# Minibinder design against a Rhodotorula peptidyl-prolyl cis-trans isomerase

An arginine stands out at this site on a Rhodotorula peptidyl-prolyl cis-trans isomerase, placing a positive charge beside a cluster of nonpolar side chains. The binder is a helical protein of 66 residues. All structures and binding effects here are computed estimates that only experiments could confirm.

Target sequence: MSRPICFFDVSIGQTPAGRIKMELFSDVVPKTAENFRQMCTGEHRENSLPIGYKNSIFHRVIPHFMIQGGDFINGDGTGSKSIYGPKFEDENFDLPHDSAGLLSMANSGPHTNGCQFFITCEPAPFLDKKHVVFGKVIGQDSMLVVRKIENIATGPNNRPKLQCVITECGEL

Starting binder sequence: MIKELFKEVSNFFQENPTLEDVLKHLESVYKRFASEPDFTPEDDKELKKFFKYFLAMYDWAEENSR

The two are predicted to dock like this:
């Protein structure tokens, strides 16, 4: 079975920045990958309304480390929701944070995965065994978009001063 | 270069440092570079930029491990 490929179309301020294509490691972390995939497609619904990443932002950016997003609830890192409930367990830690462009789950401690994720901008092996790696950015053009977000000036709490918005997302 | 300083970051954070450990490390890094006779104002700016990112990573790791 092939790995899903998802995408984000990103705007920075009012300017399109490009598309981030992402391969999900559904063969290694099927539960975690499926959660992200459905938040990209909007096929998971709550109260008959699709929920997911469309129109959400990257709310926290730390150059030389990672870009973080996926809080479509509060847009500030306090929101958490998954297709399985408010939180779900750490599926496994089989994959290390050994390169830039890895997708990994943000959390607030063990077994607190929700909707928030980050994309590494550099290797971050100190996160191994603490955050579930579930995918990767594919292609130099995609990584260029990640680097554009990484380099946006930030204010308090590392929040981008120009909003980095996922204007469209889905599965290819 | 800031990238050279970042080579040390991964190993340091794997030791689950306390805030005291972080501050001692940053002081040690500053003393190492500031003691060199060819330390410039540009080197000082680069080092302070590294400190900003280093502390941001520590704060992030603390927030996400609770």
């Amino acid at each position: 079975m092939s790995r899903p490929i998802c995408f984000f179309d990103v705007s920075i301020g009012q300017t399109p920045a490009g598309r981030i294509k992402m391969e999900l490691f559904s063969d290694v972390v099927p539960k975690t990958a499926e959660n992200f995939r459905q938040m990209c497609t909007g096929e998971h619904r709550e109260n008959s309304l699709p929920i997911g990443y469309k129109n959400s932002i990257f709310h926290r950016v730390i150059p030389h480390f990672m870009i973080q997003g996926g809080d479509f609830i509060n847009g500030d890192g306090t929101g958490s929701k998954s297709i399985y409930g408010p939180k779900f367990e750490d599926e496994n830690f089989d994959l290390p944070h050994d390169s830039a462009g890895l997708l990994s789950m943000a959390n607030s401690g063990p077994h607190t995965n929700g909707c928030q994720f980050f994309i590494t901008c550099e290797p971050a092996p100190f996160l191994d065994k603490k955050h579930v790696v579930f995918g990767k950015v594919i292609g130099q053009d995609s990584m260029l978009v990640v680097r554009k977000i990484e380099n946006i000036a930030t204010g308090p709490n590392n929040r981008p001063k120009l909003q980095c918005v996922i204007t469209e997302c889905g599965e290819l | 270069m800031i990238k050279e300083l970042f080579k040390e970051v991964s190993n340091f954070f794997q030791e689950n440092p306390t805030l005291e450990d972080v501050l001692k490390h940053l002081e040690s890094v500053y003393k190492r570079f500031a003691s060199e006779p060819d330390f410039t104002p540009e080197d000082d700016k680069e080092l302070k930029k590294f400190f900003k990112y280093f502390l941001a990573m520590y704060d992030w790791a603390e927030e996400n491990s609770r």

On the binder's third helix, Trp60 sits among the target's Arg60, Ile62, Phe65, Met66, Phe118, Leu127 and His131, while binder Glu63 forms a salt bridge with that arginine. The binder's first helix lies along target His64, Pro125 and Phe126. Each round edits the best design so far and is compared with it.

## Round 1: S10E/W60R

S10E/W60R greatly reduces predicted binding and is dropped. Binder Ser10 originally touches target Pro125, and Trp60 occupies the nonpolar pocket while hydrogen-bonding to target Gln68. The variant cannot be placed reliably. Arginine would bring positive charge into that pocket, near the target's Arg60, a plausible cost, though Glu10 may contribute.

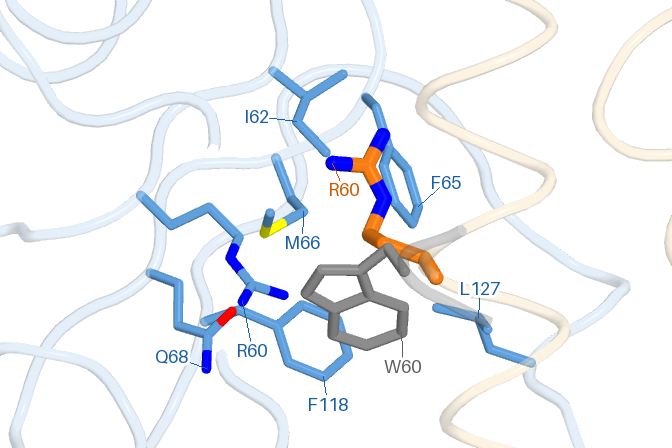
W60R laid onto the earlier design's pose near target Arg60, Phe65 and Phe118, with the old side chain gray, the new one orange and target residues blue. Throughout, dashed lines are the polar contacts of just the one model drawn; a bond that most other predictions lack is treated as absent in the text.

## Round 2: A56I/E63Q

A56I/E63Q is predicted to destabilize the complex severely and is not kept. The edits enlarge the binder's alanine against target Ile62 and remove the charge that pairs with target Arg60. No dependable binding mode emerges, so crowding and a lost salt bridge both remain possible causes.

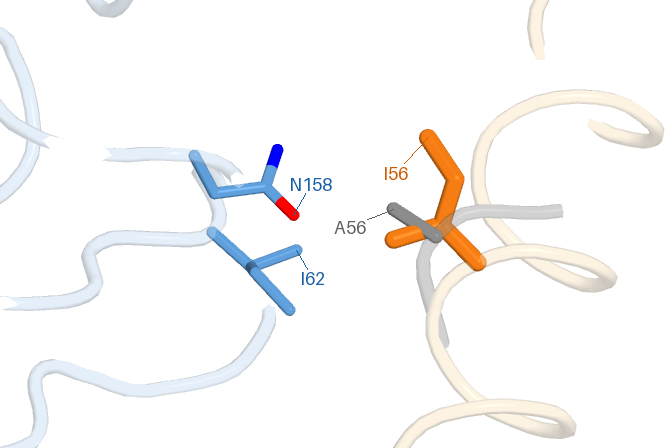
A56I beside target Ile62 and Asn158.

## Round 3: F13A/Q14V

With F13A/Q14V, predicted binding is essentially unchanged, and the starting design stays. Both new side chains on the binder's first helix still touch target Phe126, and Val14 also reaches target Pro125. Binder Ser10 and Met57 now meet Phe126 too, perhaps compensating for the missing ring at position 13.

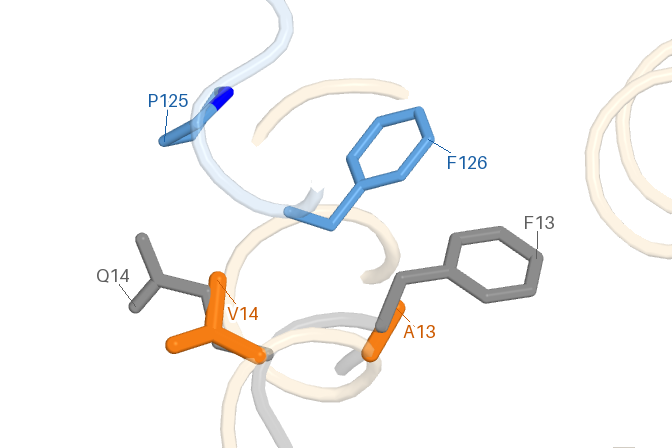
F13A/Q14V next to target Pro125 and Phe126.

## Round 4: Q14I/W60L

Q14I/W60L underperforms badly in silico and is discarded. Binder Gln14 had rested against target Phe126 and Trp60 in the pocket, but the variant's position is uncertain. Leucine is nonpolar yet lacks a broad, flat ring, so it may underfill the pocket. The effect of Ile14 cannot be separated.

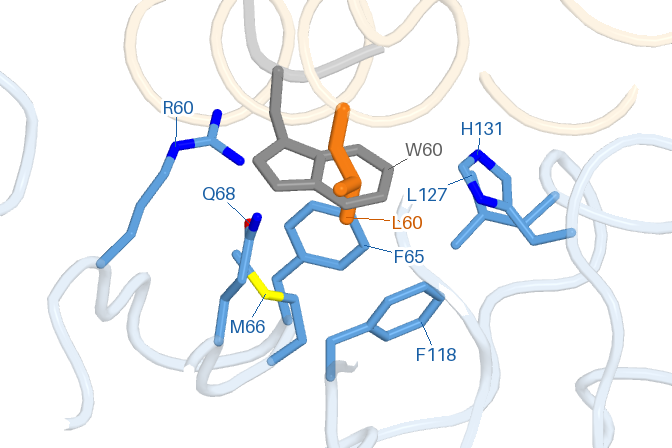
W60L among target Phe65, Met66, Phe118 and Leu127.

## Round 5: N16L/A56R

N16L/A56R leaves predicted binding about the same and is not adopted. Binder loop residue 16 only grazes the target before and after, while Arg56 keeps the alanine's contact with target Ile62. Binder Lys3 gains a salt bridge to target Glu122, but Phe13 and Gln14 leave target Phe126, so gains and losses may cancel. Position 56 can apparently accept a long, flexible side chain.

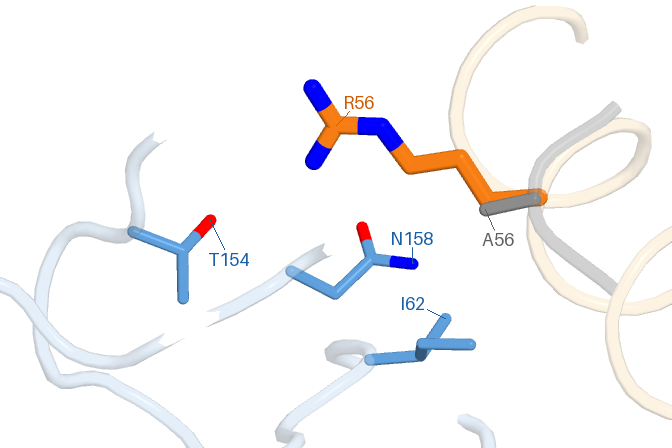
A56R near target Ile62, Thr154 and Asn158.

## Round 6: F13I/A56P

Predicted binding is reduced by F13I/A56P, so neither edit is retained. The binder's original residues contact target Phe126 and Ile62, respectively, and the new arrangement is unresolved. Proline lacks the backbone hydrogen that a helix needs and may distort the third helix, while isoleucine's branch near the backbone may suit the first helix poorly.

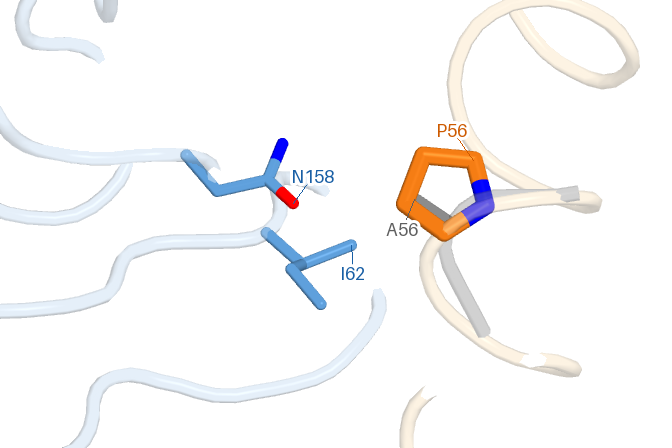
A56P beside target Ile62 and Asn158.

## Round 7: S10K/W60F

S10K/W60F improves predicted binding and becomes the best design so far. Where serine touched target Pro125, binder Lys10 hydrogen-bonds to the backbone of target His64 and Pro123 and leans on Phe126. Its long chain and terminal amine suit this mix of ring surface and backbone oxygens.

Binder Phe60 gives up the hydrogen bond to target Gln68 and contact with Arg60 and Ile62, but retains target Phe65, Met66, Phe118, Leu127 and His131. A smaller aromatic ring seems sufficient, although neither edit can be credited alone.

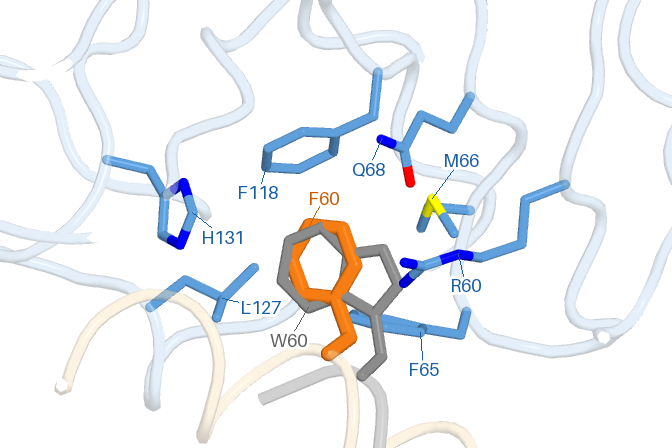
W60F among target Phe65, Met66, Phe118, Leu127 and His131.

## Round 8: F13L/N64S

F13L/N64S is predicted to stabilize the complex substantially, and both edits are carried forward. Binder Leu13 preserves the nonpolar contact with target Phe126. Near the end of the third helix, Asn64 had been hydrogen-bonding to target Asn107 and the Lys130 backbone; the shorter Ser64 bonds to target His131 instead. Binder Lys10 also gains a salt bridge with target Glu122. Together, these shifts suggest that the smaller side chains let the binder settle more favorably.

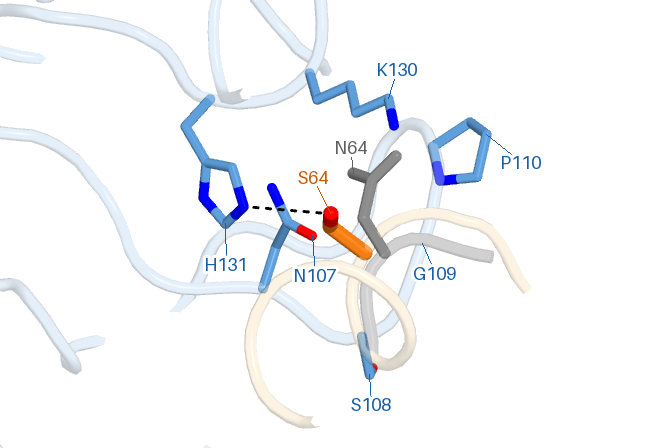
N64S near target Asn107, Lys130 and His131.

## Round 9: F6Y/A56V

F6Y/A56V sharply reduces predicted binding and is set aside. Binder Tyr6 keeps its contact with target His64 and adds a hydrogen bond to that residue's backbone, while Val56 still meets target Ile62. However, binder Tyr53 shifts toward Ile62 and Phe60 loses target His131. The third helix may be displaced, at a cost that new polar contacts do not repay.

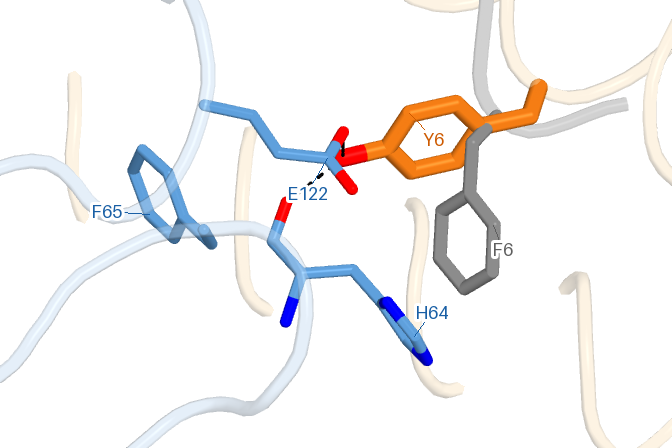
F6Y beside target His64, Phe65 and Glu122.

## Round 10: Q14D/A56M

Q14D/A56M falls far short in silico and is rejected, with no trustworthy placement on the target. Aspartate puts a short, charged group where binder Gln14 lay against the nonpolar target Pro125 and Phe126, probably a poor match. Methionine adds bulk by target Ile62, but the tolerated arginine in round 5 argues against size alone as the explanation.

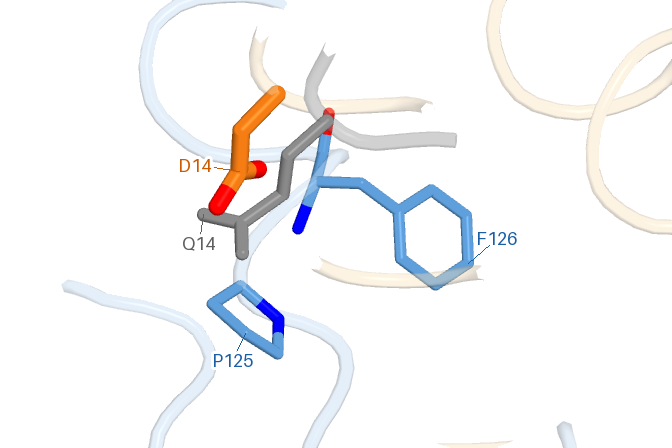
Q14D next to target Pro125 and Phe126.

## Round 11: M57R/E63Q

For M57R/E63Q, predicted binding is greatly reduced, and the edits are dropped. Binder Met57 had nestled against target Phe65 and Phe126, while Glu63 paired with target Arg60. The model finds no convincing complex. Placing a charge between those rings and removing the salt bridge could each be costly.

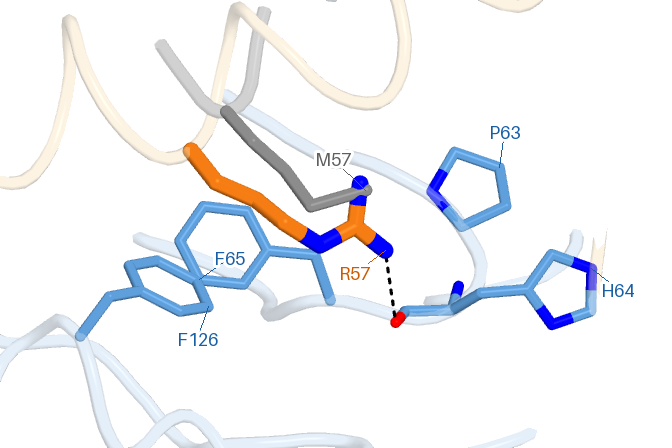
M57R near target Phe65 and Phe126.

## Round 12: M57E/R66F

M57E/R66F is predicted to destabilize the complex strongly and is not retained. The binder's terminal Arg66 had only brushed the target loop from Ser108 to Pro110, making loss of the well-packed Met57 the likelier cause. The variant's contacts are unknown, but with round 11 this suggests that the neighboring target rings disfavor either charge.

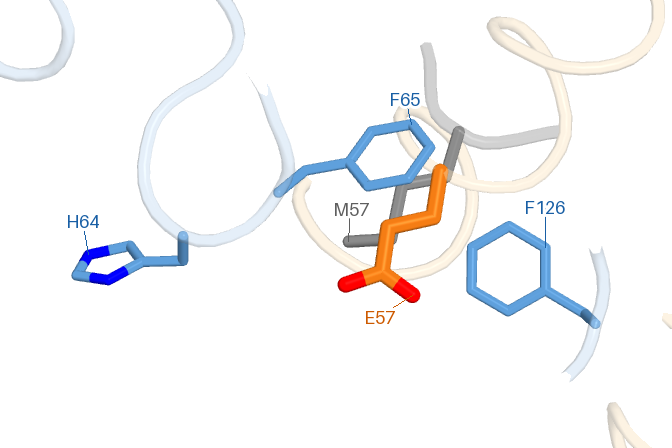
M57E near target His64, Phe65 and Phe126.

## Round 13: K10H/E63N

K10H/E63N underperforms by a wide margin in silico and is discarded. Binder His10 keeps target Phe126 and the backbone bond to Pro123, but loses the links to His64 and Glu122. Binder Asn63 touches target Ser108 instead of pairing with Arg60, and binder Phe60 and Ser64 both leave target His131. Losing the salt bridges on both helices probably loosens the fit.

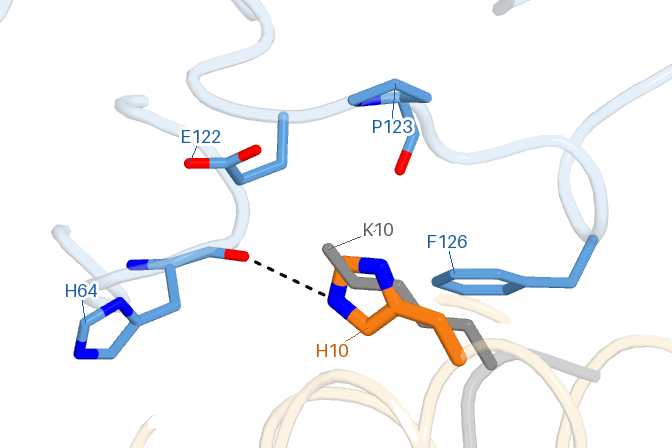
K10H among target His64, Glu122, Pro123 and Phe126.

## Round 14: K10L/E63D

Predicted binding drops steeply with K10L/E63D, which is not adopted. Binder Leu10 touches target Pro125 and Phe126 but cannot make lysine's polar bonds. Binder Asp63 keeps the negative charge yet meets target Ser108 rather than Arg60, suggesting that glutamate's extra length matters. The binder's contacts with target His131 disappear again.

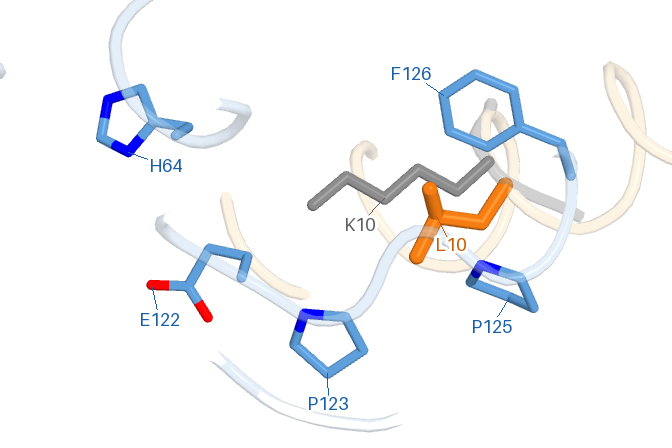
K10L near target Glu122, Pro125 and Phe126.

## Round 15: F6K/K10S

F6K/K10S reduces predicted binding and is not kept. Binder Lys6 maintains contact with target His64 and takes over the salt bridge to Glu122, while Ser10 hardly reaches the target. The salt bridge alone seems unable to replace Lys10's backbone hydrogen bonds and packing, though losing the ring at position 6 may also count.

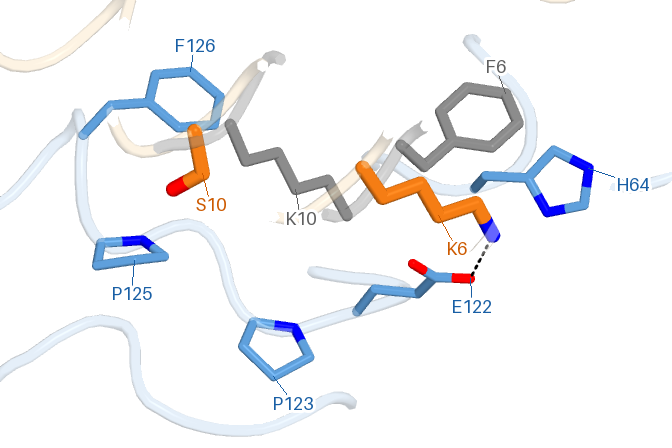
F6K/K10S near target His64, Glu122, Pro123 and Phe126.

## Round 16: V29I/Y53L

V29I/Y53L outperforms the best design so far in silico and replaces it. Position 29, on the binder's second helix, makes no lasting target contact with either residue, so any effect is probably internal. Binder Leu53 keeps target Pro63 but releases His64, and binder Phe60 gains contact with target Arg60. A smaller residue at 53 may let the third helix seat better, but the contacts do not settle the cause.

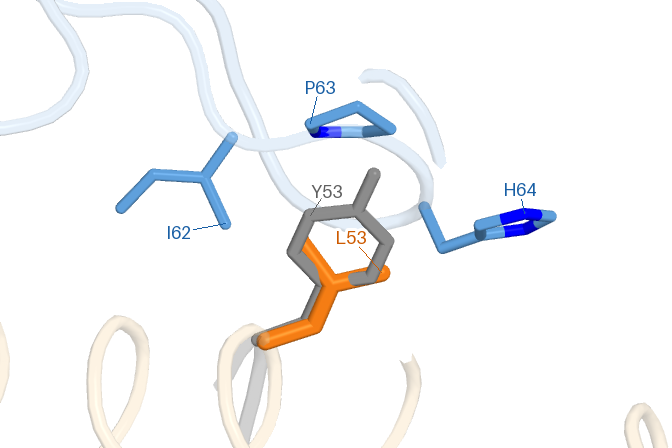
Y53L beside target Ile62, Pro63 and His64.

## The resulting design

The best design overall comes from round 16 and carries S10K/F13L/V29I/Y53L/W60F/N64S. Its predicted binding is greatly improved over the start, and its interface is modelled with confidence.

Final binder sequence: MIKELFKEVKNFLQENPTLEDVLKHLESIYKRFASEPDFTPEDDKELKKFFKLFLAMYDFAEESSR

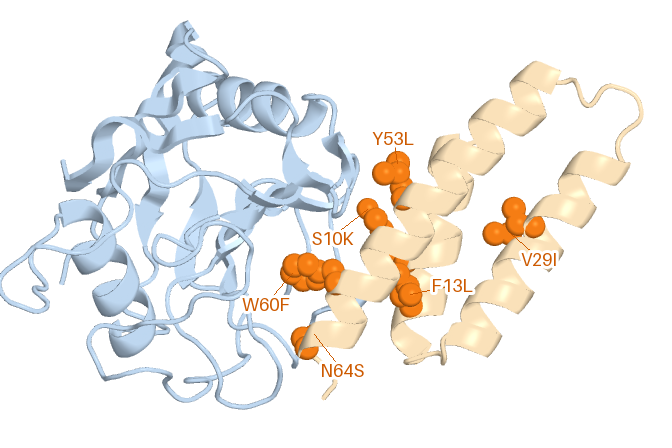
The whole final complex, with the target pale blue, the binder pale orange and side chains that differ from the start as orange spheres.

## What this target wants from a binder

Because every round pairs two edits, individual preferences are inferences. The predictions favor an aromatic ring at binder position 60, in the pocket around target Phe65, Met66 and Phe118, with methionine at 57 against target Phe65 and Phe126. They also favor charged residues with enough reach: Lys10 for target Glu122 and the nearby backbone, and Glu63 for target Arg60.

Around these, the favored binder has Phe6 against target His64, Leu13 and Gln14 against Phe126, Leu53 against Pro63, Ala56 against Ile62, and a small polar Ser64 bonded to His131.

The predictions argue against a charge at binder position 57, arginine or leucine at 60, and shortening or neutralizing Lys10 or Glu63. Proline and branched side chains at 56 also appear only in variants that fare worse.